# Side-chain changes in a nanobody against a helix-turn-helix domain protein

The target was a helix-turn-helix domain protein from Spirochaetota.

Target sequence: MSDSEVCQVNDSNDEVMDIERAARFLKCGTSTLYRYVCHRSIPCIKMGSRTLFKRSDLLVWLDQYRRDPVGFLPPGRQVS

Starting nanobody, numbered sequentially along the chain: QVQLQESGGGLVQAGGSLRLSCAASGSSDIPLYDGWYRQAPGKQRELVAAINLIDRAYYANSVKGRFTISRDNAANTVYLQMNSLKPEDTAVYYCNVQELSFTGELEDYWGQGTQVTVSS

Predicted starting complex, target first:
């Protein structure tokens, strides 16, 4: 139900963001985002000394942590 | 680390409204979810509402249509507008933030809770 309704407004341009714009998108500081980049825990594009981020890549990456509102637990129906 | 400060709870008559606020401060990783949970006496803590990084909101069925979660990113504050309150909404309400650390681990932060009491 909720997943099928999510797709209606997400077909905008695939924005490429610099570190400042990506940090605002992720609601974190730029130094925080650089730590993720250095740890190789976030998808990014290296162009020489520049670090860039595709909005679509970040959304796919964030989706792997998505949880439904009933349980913030992995699948498997653990007893609460 | 993240510190959460809740406000806005109290006593209200059935049919009334309250707005809860949760102000976040301190250093932060990526905040995947902000949410409100509640725990009534003798019951387990349950999710009330959550809002993710891209402002998609989720609600428990028991509050859908009556409660609204929202976020003010400039103030690092999450709100829960509670309308048409019923005595069964009486509980301690907890603010929660779930963050993704740079090592890929999920970390939960909780407020101390604010009492909401709805009298009939």
């Amino acid at each position: 139900m909720s997943d099928s309704e999510v797709c209606q407004v997400n077909d905008s341009n695939d924005e490429v963001m610099d570190i400042e714009r990506a940090a605002r998108f992720l609601k974190c500081g730029t130094s925080t985002l650089y730590r993720y980049v250095c740890h190789r825990s976030i998808p990014c594009i290296k162009m020489g000394s520049r670090t860039l981020f595709k909005r679509s890549d970040l959304l796919v990456w964030l989706d792997q942590y998505r949880r439904d509102p009933v349980g913030f637990l992995p699948p498997g129906r653990q007893v609460s | 680390q993240v510190q959460l400060q809740e406000s806005g709870g109290g006593l209200v008559q059935a049919g009334g409204s309250l707005r809860l606020s949760c102000a976040a401060s301190g250093s932060s990783d990526i905040p995947l979810y902000d949410g409100w949970y509640r725990q009534a006496p003798g019951k387990q803590r349950e999710l009330v509402a959550a809002i993710n990084l891209i402002d998609r909101a989720y609600y428990a069925n028991s509050v859908k249509g009556r409660f609204t979660i929202s976020r003010d990113n400039a103030a690092n504050t999450v709100y829960l507008q509670m309308n048409s309150l019923k005595p069964e909404d009486t509980a301690v309400y907890y603010c929660n933030v779930q963050e993704l650390s740079f090592t890929g681990e999920l970390e939960d932060y909780w407020g101390q809770g604010t009492q909401v009491t709805v009298s009939s």

All structures and effects on binding described here came from computation, not experiment.

## Round 1: Ser28→Asp, Pro31→Ile, Tyr58→Asn and Phe102→Pro

In the nanobody's CDR1 loop, Ser28 and Pro31 grazed target Thr32 and Leu26, respectively. Tyr58 in CDR2 rested on target Pro69. Phe102 in CDR3 lay against target Arg35, Tyr36 and His39, with backbone hydrogen bonds to Tyr36 and Ser41.

Computed binding went up, and this variant became the working design. The nanobody shifted, and its Asp29 lost a hydrogen bond to target Tyr36. Pro102 kept the packing and the Ser41 bond, Asp28 and Asn58 made only glancing contact, and Ile31 had no steady partner. Proline may have stiffened CDR3 usefully, but no change could be credited individually.

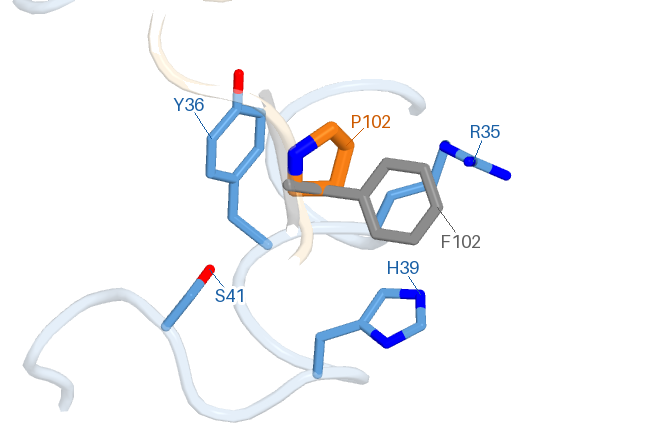
Phe102→Pro beside target Arg35, Tyr36, His39 and Ser41, with the old side chain gray, the new one orange and target residues blue. The close-ups each come from a single predicted structure, whose polar contacts are dashed; the discussion ignores those that don't recur across predictions.

## Round 2: Leu53→Lys and Pro102→Ser

Leu53 in CDR2 contacted target Leu26 and Leu62, and its backbone bonded to target Lys27. Pro102 sat against target Arg35, Tyr36 and His39.

The pair was predicted to impair binding and was dropped. No reliable complex emerged. Lysine may have suited the leucine patch poorly, or serine may have loosened CDR3.

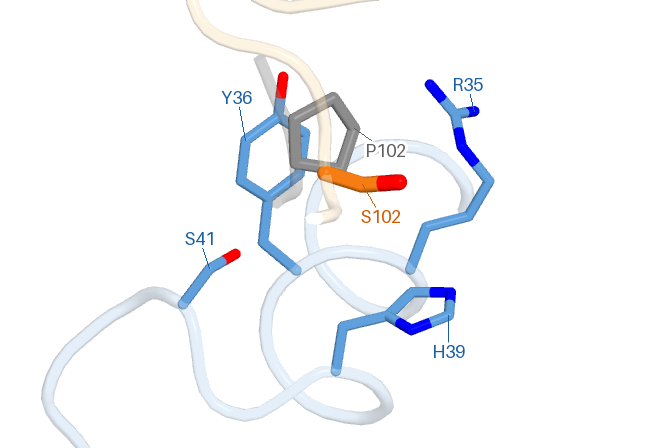
Pro102→Ser with target Arg35, Tyr36, His39 and Ser41.

## Round 3: Ile30→Asp

Ile30 in CDR1 nestled among target Leu26, Cys28 and Tyr36, hydrogen-bonding to the tyrosine through its backbone.

Computed binding fell sharply, so isoleucine stayed. The variant could not be placed with confidence. Burying a carboxylate among largely nonpolar groups costs hydration, which probably explained the effect of this single change.

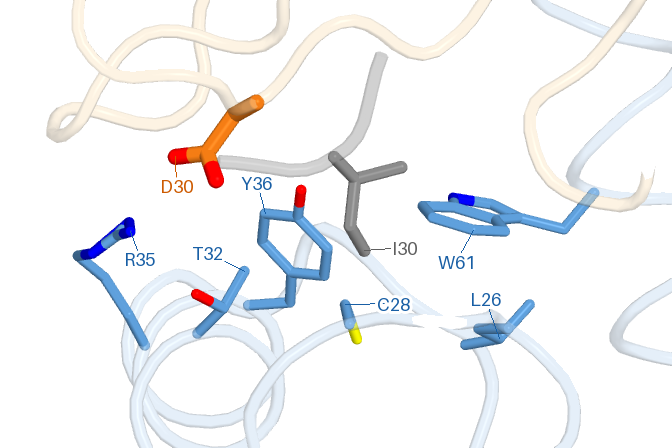
Ile30→Asp among target Leu26, Cys28, Thr32, Arg35, Tyr36 and Trp61.

## Round 4: Asp28→Gly, Leu100→Pro, Pro102→Val and Asp108→Pro

Asp28 brushed target Thr32, while Asp108 had no stable contact. In CDR3, Leu100 lay on target Tyr36, Trp61 and Tyr65, with a backbone bond to Tyr36, and Pro102 adjoined it on the same tyrosine.

The combination was a much poorer predicted binder and was discarded. Its position on the target was uncertain. Proline lacks an amide hydrogen and restricts the backbone, so the new prolines may have distorted CDR3.

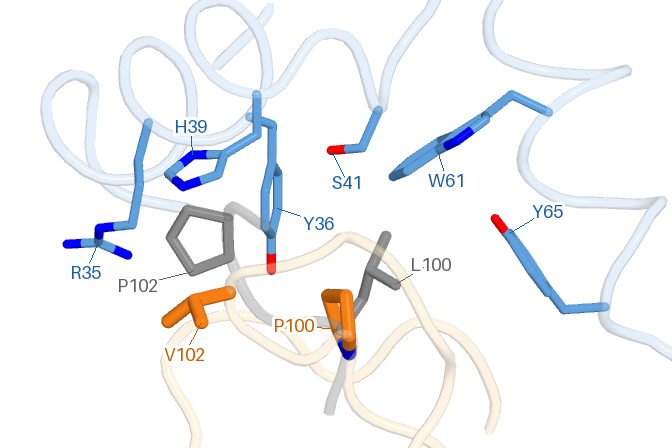
Pro102→Val and Leu100→Pro with target Arg35, Tyr36, His39, Ser41, Trp61 and Tyr65.

## Round 5: Asp28→Thr and Leu53→Gln

Asp28 lay at the edge of target Thr32, and Leu53 bridged target Leu26 and Leu62.

Computed binding went down, leaving the working design unchanged. Thr28 still only grazed its neighbour. Gln53 retained target Leu62 and the backbone bond to Lys27 but lost Leu26. The nanobody moved and gained contacts, including a salt bridge from Asp108 to target Arg67, yet these apparently did not offset a polar amide on a hydrophobic patch or the loss of the charge at 28.

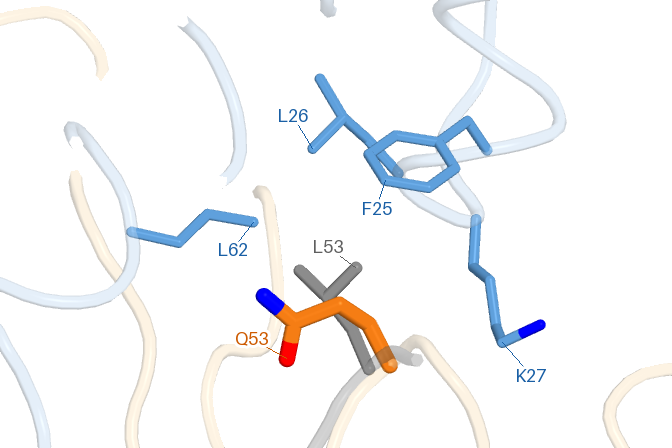
Leu53→Gln near target Phe25, Leu26, Lys27 and Leu62.

## Round 6: Leu100→Phe and Pro102→Arg

Leu100 occupied the aromatic cluster of target Tyr36, Trp61 and Tyr65, while Pro102 met target Arg35, Tyr36 and His39.

These changes were predicted to be severely damaging and were not kept. No dependable binding position was found. Phenylalanine may have crowded the cluster, and arginine may have been repelled by target Arg35.

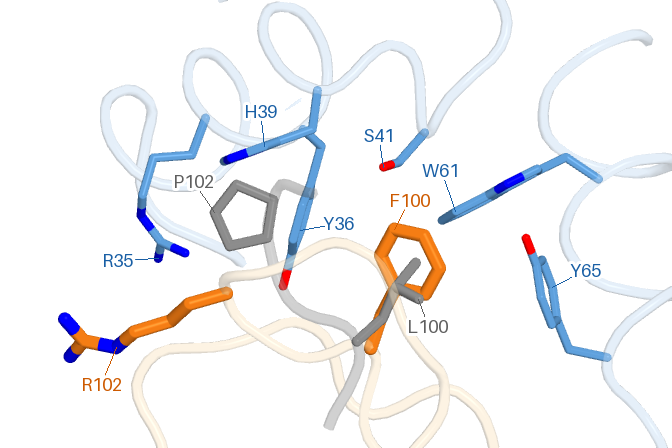
Leu100→Phe and Pro102→Arg with target Arg35, Tyr36, His39, Ser41, Trp61 and Tyr65.

## Round 7: Asn96→Gly, Gln98→Asp, Ser101→Arg and Pro102→Gly

Within CDR3, Asn96 and Gln98 had no lasting target contacts, Ser101 skimmed target Tyr36, and Pro102 covered target Arg35, Tyr36 and His39.

Predicted binding dropped steeply, and the set was rejected. The modelled arrangement was unreliable. The glycines plausibly made the loop too flexible, with Gly102 also giving up a packing surface.

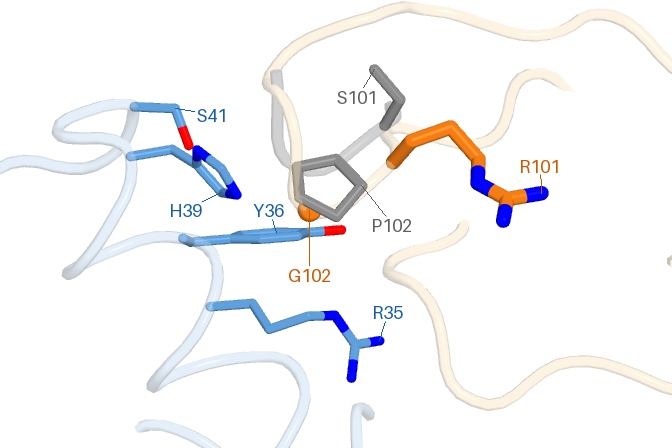
Pro102→Gly and Ser101→Arg beside target Arg35, Tyr36, His39 and Ser41.

## Round 8: Leu53→Ser, Asn96→Glu, Pro102→Val and Leu106→His

Leu53 touched the target's Leu26 and Leu62, Pro102 its Arg35, Tyr36 and His39, and CDR3 Leu106 its Tyr65. Asn96 made no steady contact.

This was a poorer predicted binder, so the working design stood. Without a trustworthy structure, the cause remained open, although replacing both leucines with polar residues would have reduced the hydrophobic surface on offer.

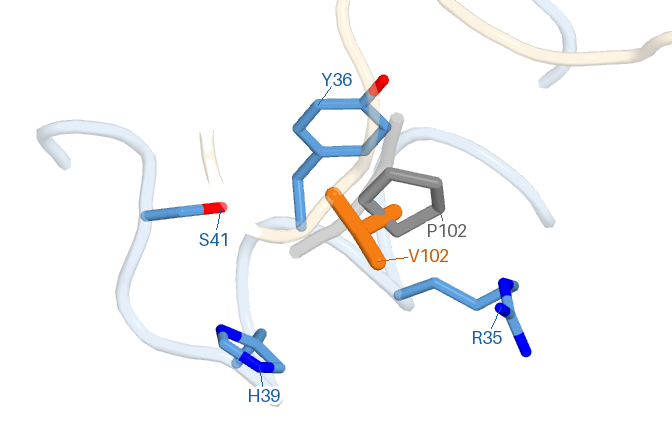
Pro102→Val next to target Arg35, Tyr36, His39 and Ser41.

## Round 9: Ile54→Lys and Pro102→Asn

Ile54 in CDR2 leaned on target Phe25 and Leu59, and Pro102 on target Arg35, Tyr36 and His39.

Computed binding declined, and neither change was retained. Placement was again uncertain. Both changes put hydrophilic groups where hydrocarbon had packed, and either could have been responsible.

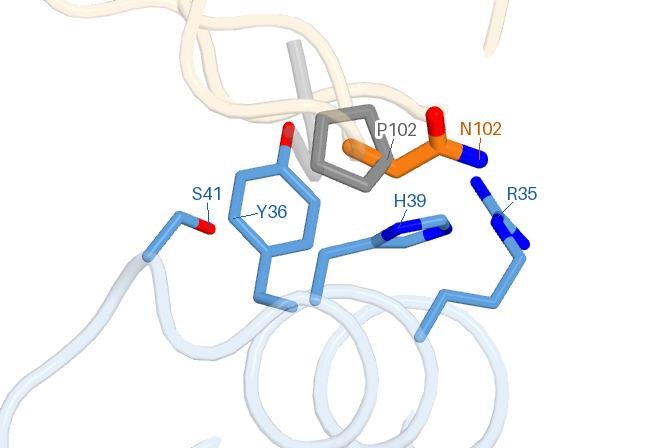
Pro102→Asn alongside target Arg35, Tyr36, His39 and Ser41.

## Round 10: Gly104→Leu

Gly104 in CDR3 made only slight contact with target Ser41 and Tyr65.

Leucine was predicted to be advantageous and entered the working design. It packed against target Ser41. Elsewhere, nanobody Ile30 reached target Trp61, while Leu100 stopped packing on target Tyr36. The added side chain probably filled space that glycine had left empty.

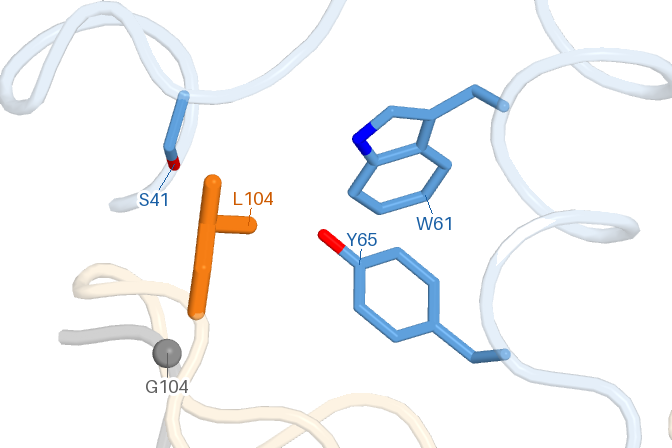
Gly104→Leu with target Ser41, Trp61 and Tyr65.

## Round 11: Asn52→Asp and Leu53→Val

In CDR2, Asn52 had no consistent partner. Leu53 now contacted target Leu26, Lys27 and Leu62, keeping its backbone bond to Lys27.

Together the changes were predicted to improve binding, and both were carried forward. Val53 preserved those interactions, Asp52 lightly touched target Arg66, and nanobody Arg56 formed a salt bridge with target Asp63. Valine, unlike the earlier replacements, remained hydrophobic, and aspartate may have complemented the nearby positive charge, but their contributions were not separated.

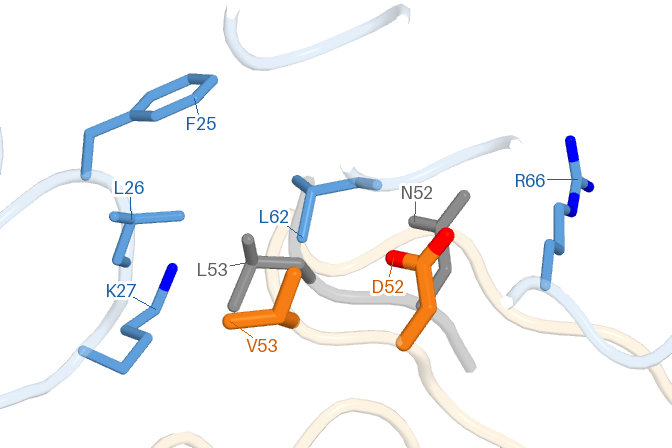
Leu53→Val and Asn52→Asp near target Phe25, Leu26, Lys27, Leu62 and Arg66.

## Round 12: Leu104→Tyr and Leu106→Phe

Leu104 by now lay against target Ser41 and Tyr65, whereas Leu106 only brushed Tyr65.

The pair was predicted to impair binding greatly, so both leucines remained. Tyr104 kept the packing and added a hydrogen bond to the backbone of target Ser41, and Phe106 met target Arg67, but nanobody Ile30 lost target Leu26. The rings may have been too bulky, though the contacts hardly explained so large a decline.

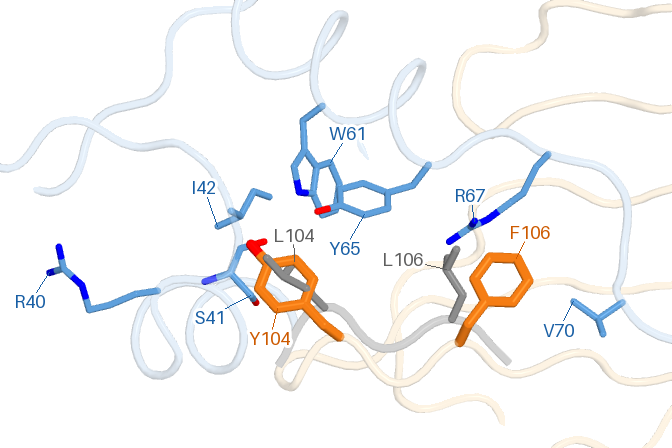
Leu104→Tyr and Leu106→Phe with target Arg40, Ser41, Ile42, Trp61, Tyr65, Arg67 and Val70.

## Round 13: Ile54→Leu and Ala57→Leu

In CDR2, Ile54 now rested on target Phe25 alone, and Ala57 had no regular contact.

Computed binding rose, making this the working design. Leu54 reached target Leu59 and Leu62 as well as Phe25, while Leu57 remained unengaged. Leucine's branching, farther from the backbone, may have fitted the patch better, although an indirect effect of Leu57 could not be excluded.

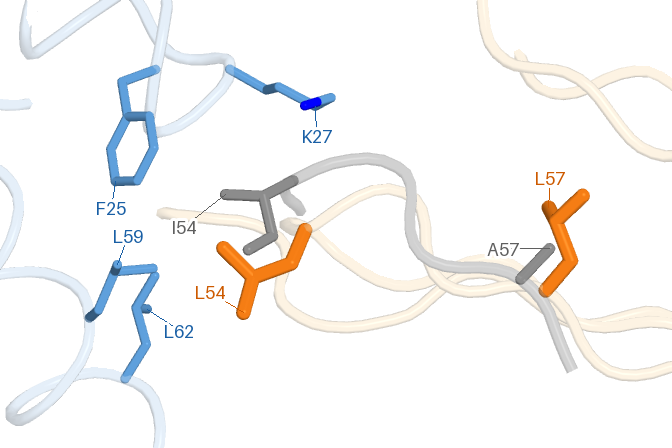
Ile54→Leu and Ala57→Leu near target Phe25, Lys27, Leu59 and Leu62.

## Round 14: Asp29→Gly and Thr103→Gly

Asp29 in CDR1 formed a salt bridge with target Arg35, and Thr103 in CDR3 grazed target His39.

The changes were predicted to be tolerated, with no clear gain, and were not adopted. Gly29 skimmed target Cys28, Thr32 and Tyr36, and Gly103 still grazed His39. The salt bridge seemed dispensable, perhaps because nanobody Asp28 also paired with Arg35 in the working design.

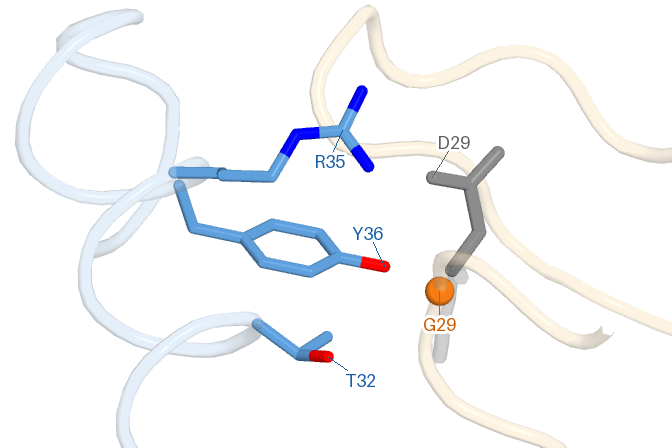
Asp29→Gly beside target Thr32, Arg35 and Tyr36.

## Round 15: Asn58→Tyr and Gln98→Arg

Asn58 in CDR2 had settled against target Pro69, and Gln98 in CDR3 against target Arg67.

Computed binding was essentially unchanged, and the working design was kept. Tyr58 hydrogen-bonded to target Arg66, and framework Leu47 gained contact with target Val70. Arg98 packed on target Phe72 but approached Arg67, so repulsion may have cancelled the gains.

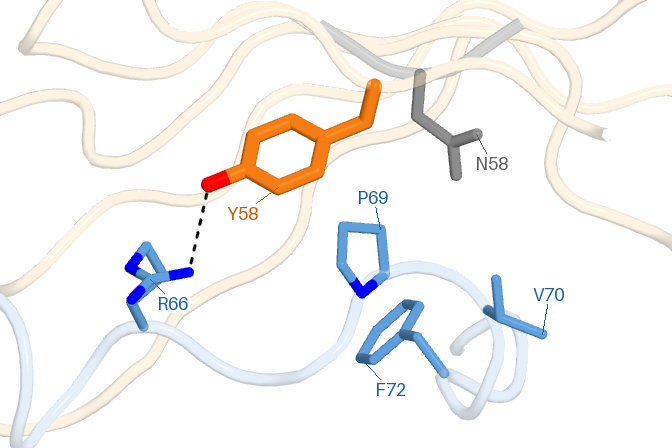
Asn58→Tyr with target Arg66, Pro69, Val70 and Phe72.

## Round 16: Asp28→Ser, Gln98→Arg, Leu104→Gly and Glu107→Tyr

Asp28 hydrogen-bonded to target Thr32 and held target Arg35 through a salt bridge and a backbone bond. Gln98 touched target Arg67, Leu104 lay on target Ser41, Trp61 and Tyr65, and Glu107 had no steady partner.

The variant was a poorer predicted binder and was set aside. Ser28 made only backbone bonds, Arg98 and Gly104 made faint contact, and Tyr107 stayed unengaged. As the nanobody shifted, Ile30 lost target Trp61 and Leu54 lost target Leu59, while Leu100 and Thr103 gained packing. Removing Leu104 probably contributed, consistent with round 10, as may the loss of the salt bridge.

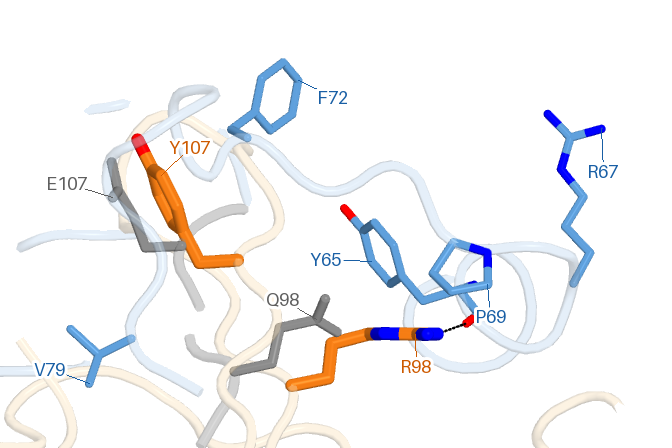
Gln98→Arg and Glu107→Tyr with target Tyr65, Arg67, Pro69, Phe72 and Val79.

## The resulting design

The best design came from round 13 and combined the changes of rounds 1, 10, 11 and 13. It was a far better predicted binder than the starting nanobody, with a confidently modelled interface.

Its sequence: QVQLQESGGGLVQAGGSLRLSCAASGSDDIILYDGWYRQAPGKQRELVAAIDVLDRLNYANSVKGRFTISRDNAANTVYLQMNSLKPEDTAVYYCNVQELSPTLELEDYWGQGTQVTVSS

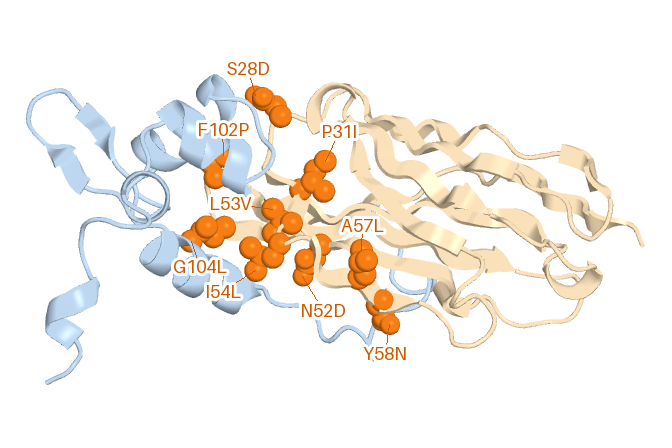
The whole complex, with the target pale blue, the nanobody pale orange and side chains differing from the start as orange spheres.

## What the predictions favored

The predictions favored aliphatic side chains on the target's hydrophobic surface. Nanobody Ile30 fitted among target Leu26, Cys28, Tyr36 and Trp61. Val53 and Leu54 together covered target Phe25, Leu26, Leu59 and Leu62, while Leu100 and Leu104 shared target Trp61 and Tyr65. Pro102 met target Arg35, Tyr36 and His39, and backbone bonds at nanobody positions 30, 53, 100 and 102 accompanied this packing. Around it, nanobody Asp28 and Asp29 paired with target Arg35, Asp55 with Lys27, and Asp108 with Arg67, although Asp29 appeared expendable.

The predictions argued against aspartate at nanobody position 30 and glycine at 104, the only positions changed alone. Less directly, they disfavored polar or charged residues at 53 and 54, proline or phenylalanine at 100, and paired aromatic rings at 104 and 106. Every variant that replaced Pro102 was a poorer predicted binder, though each carried other changes too.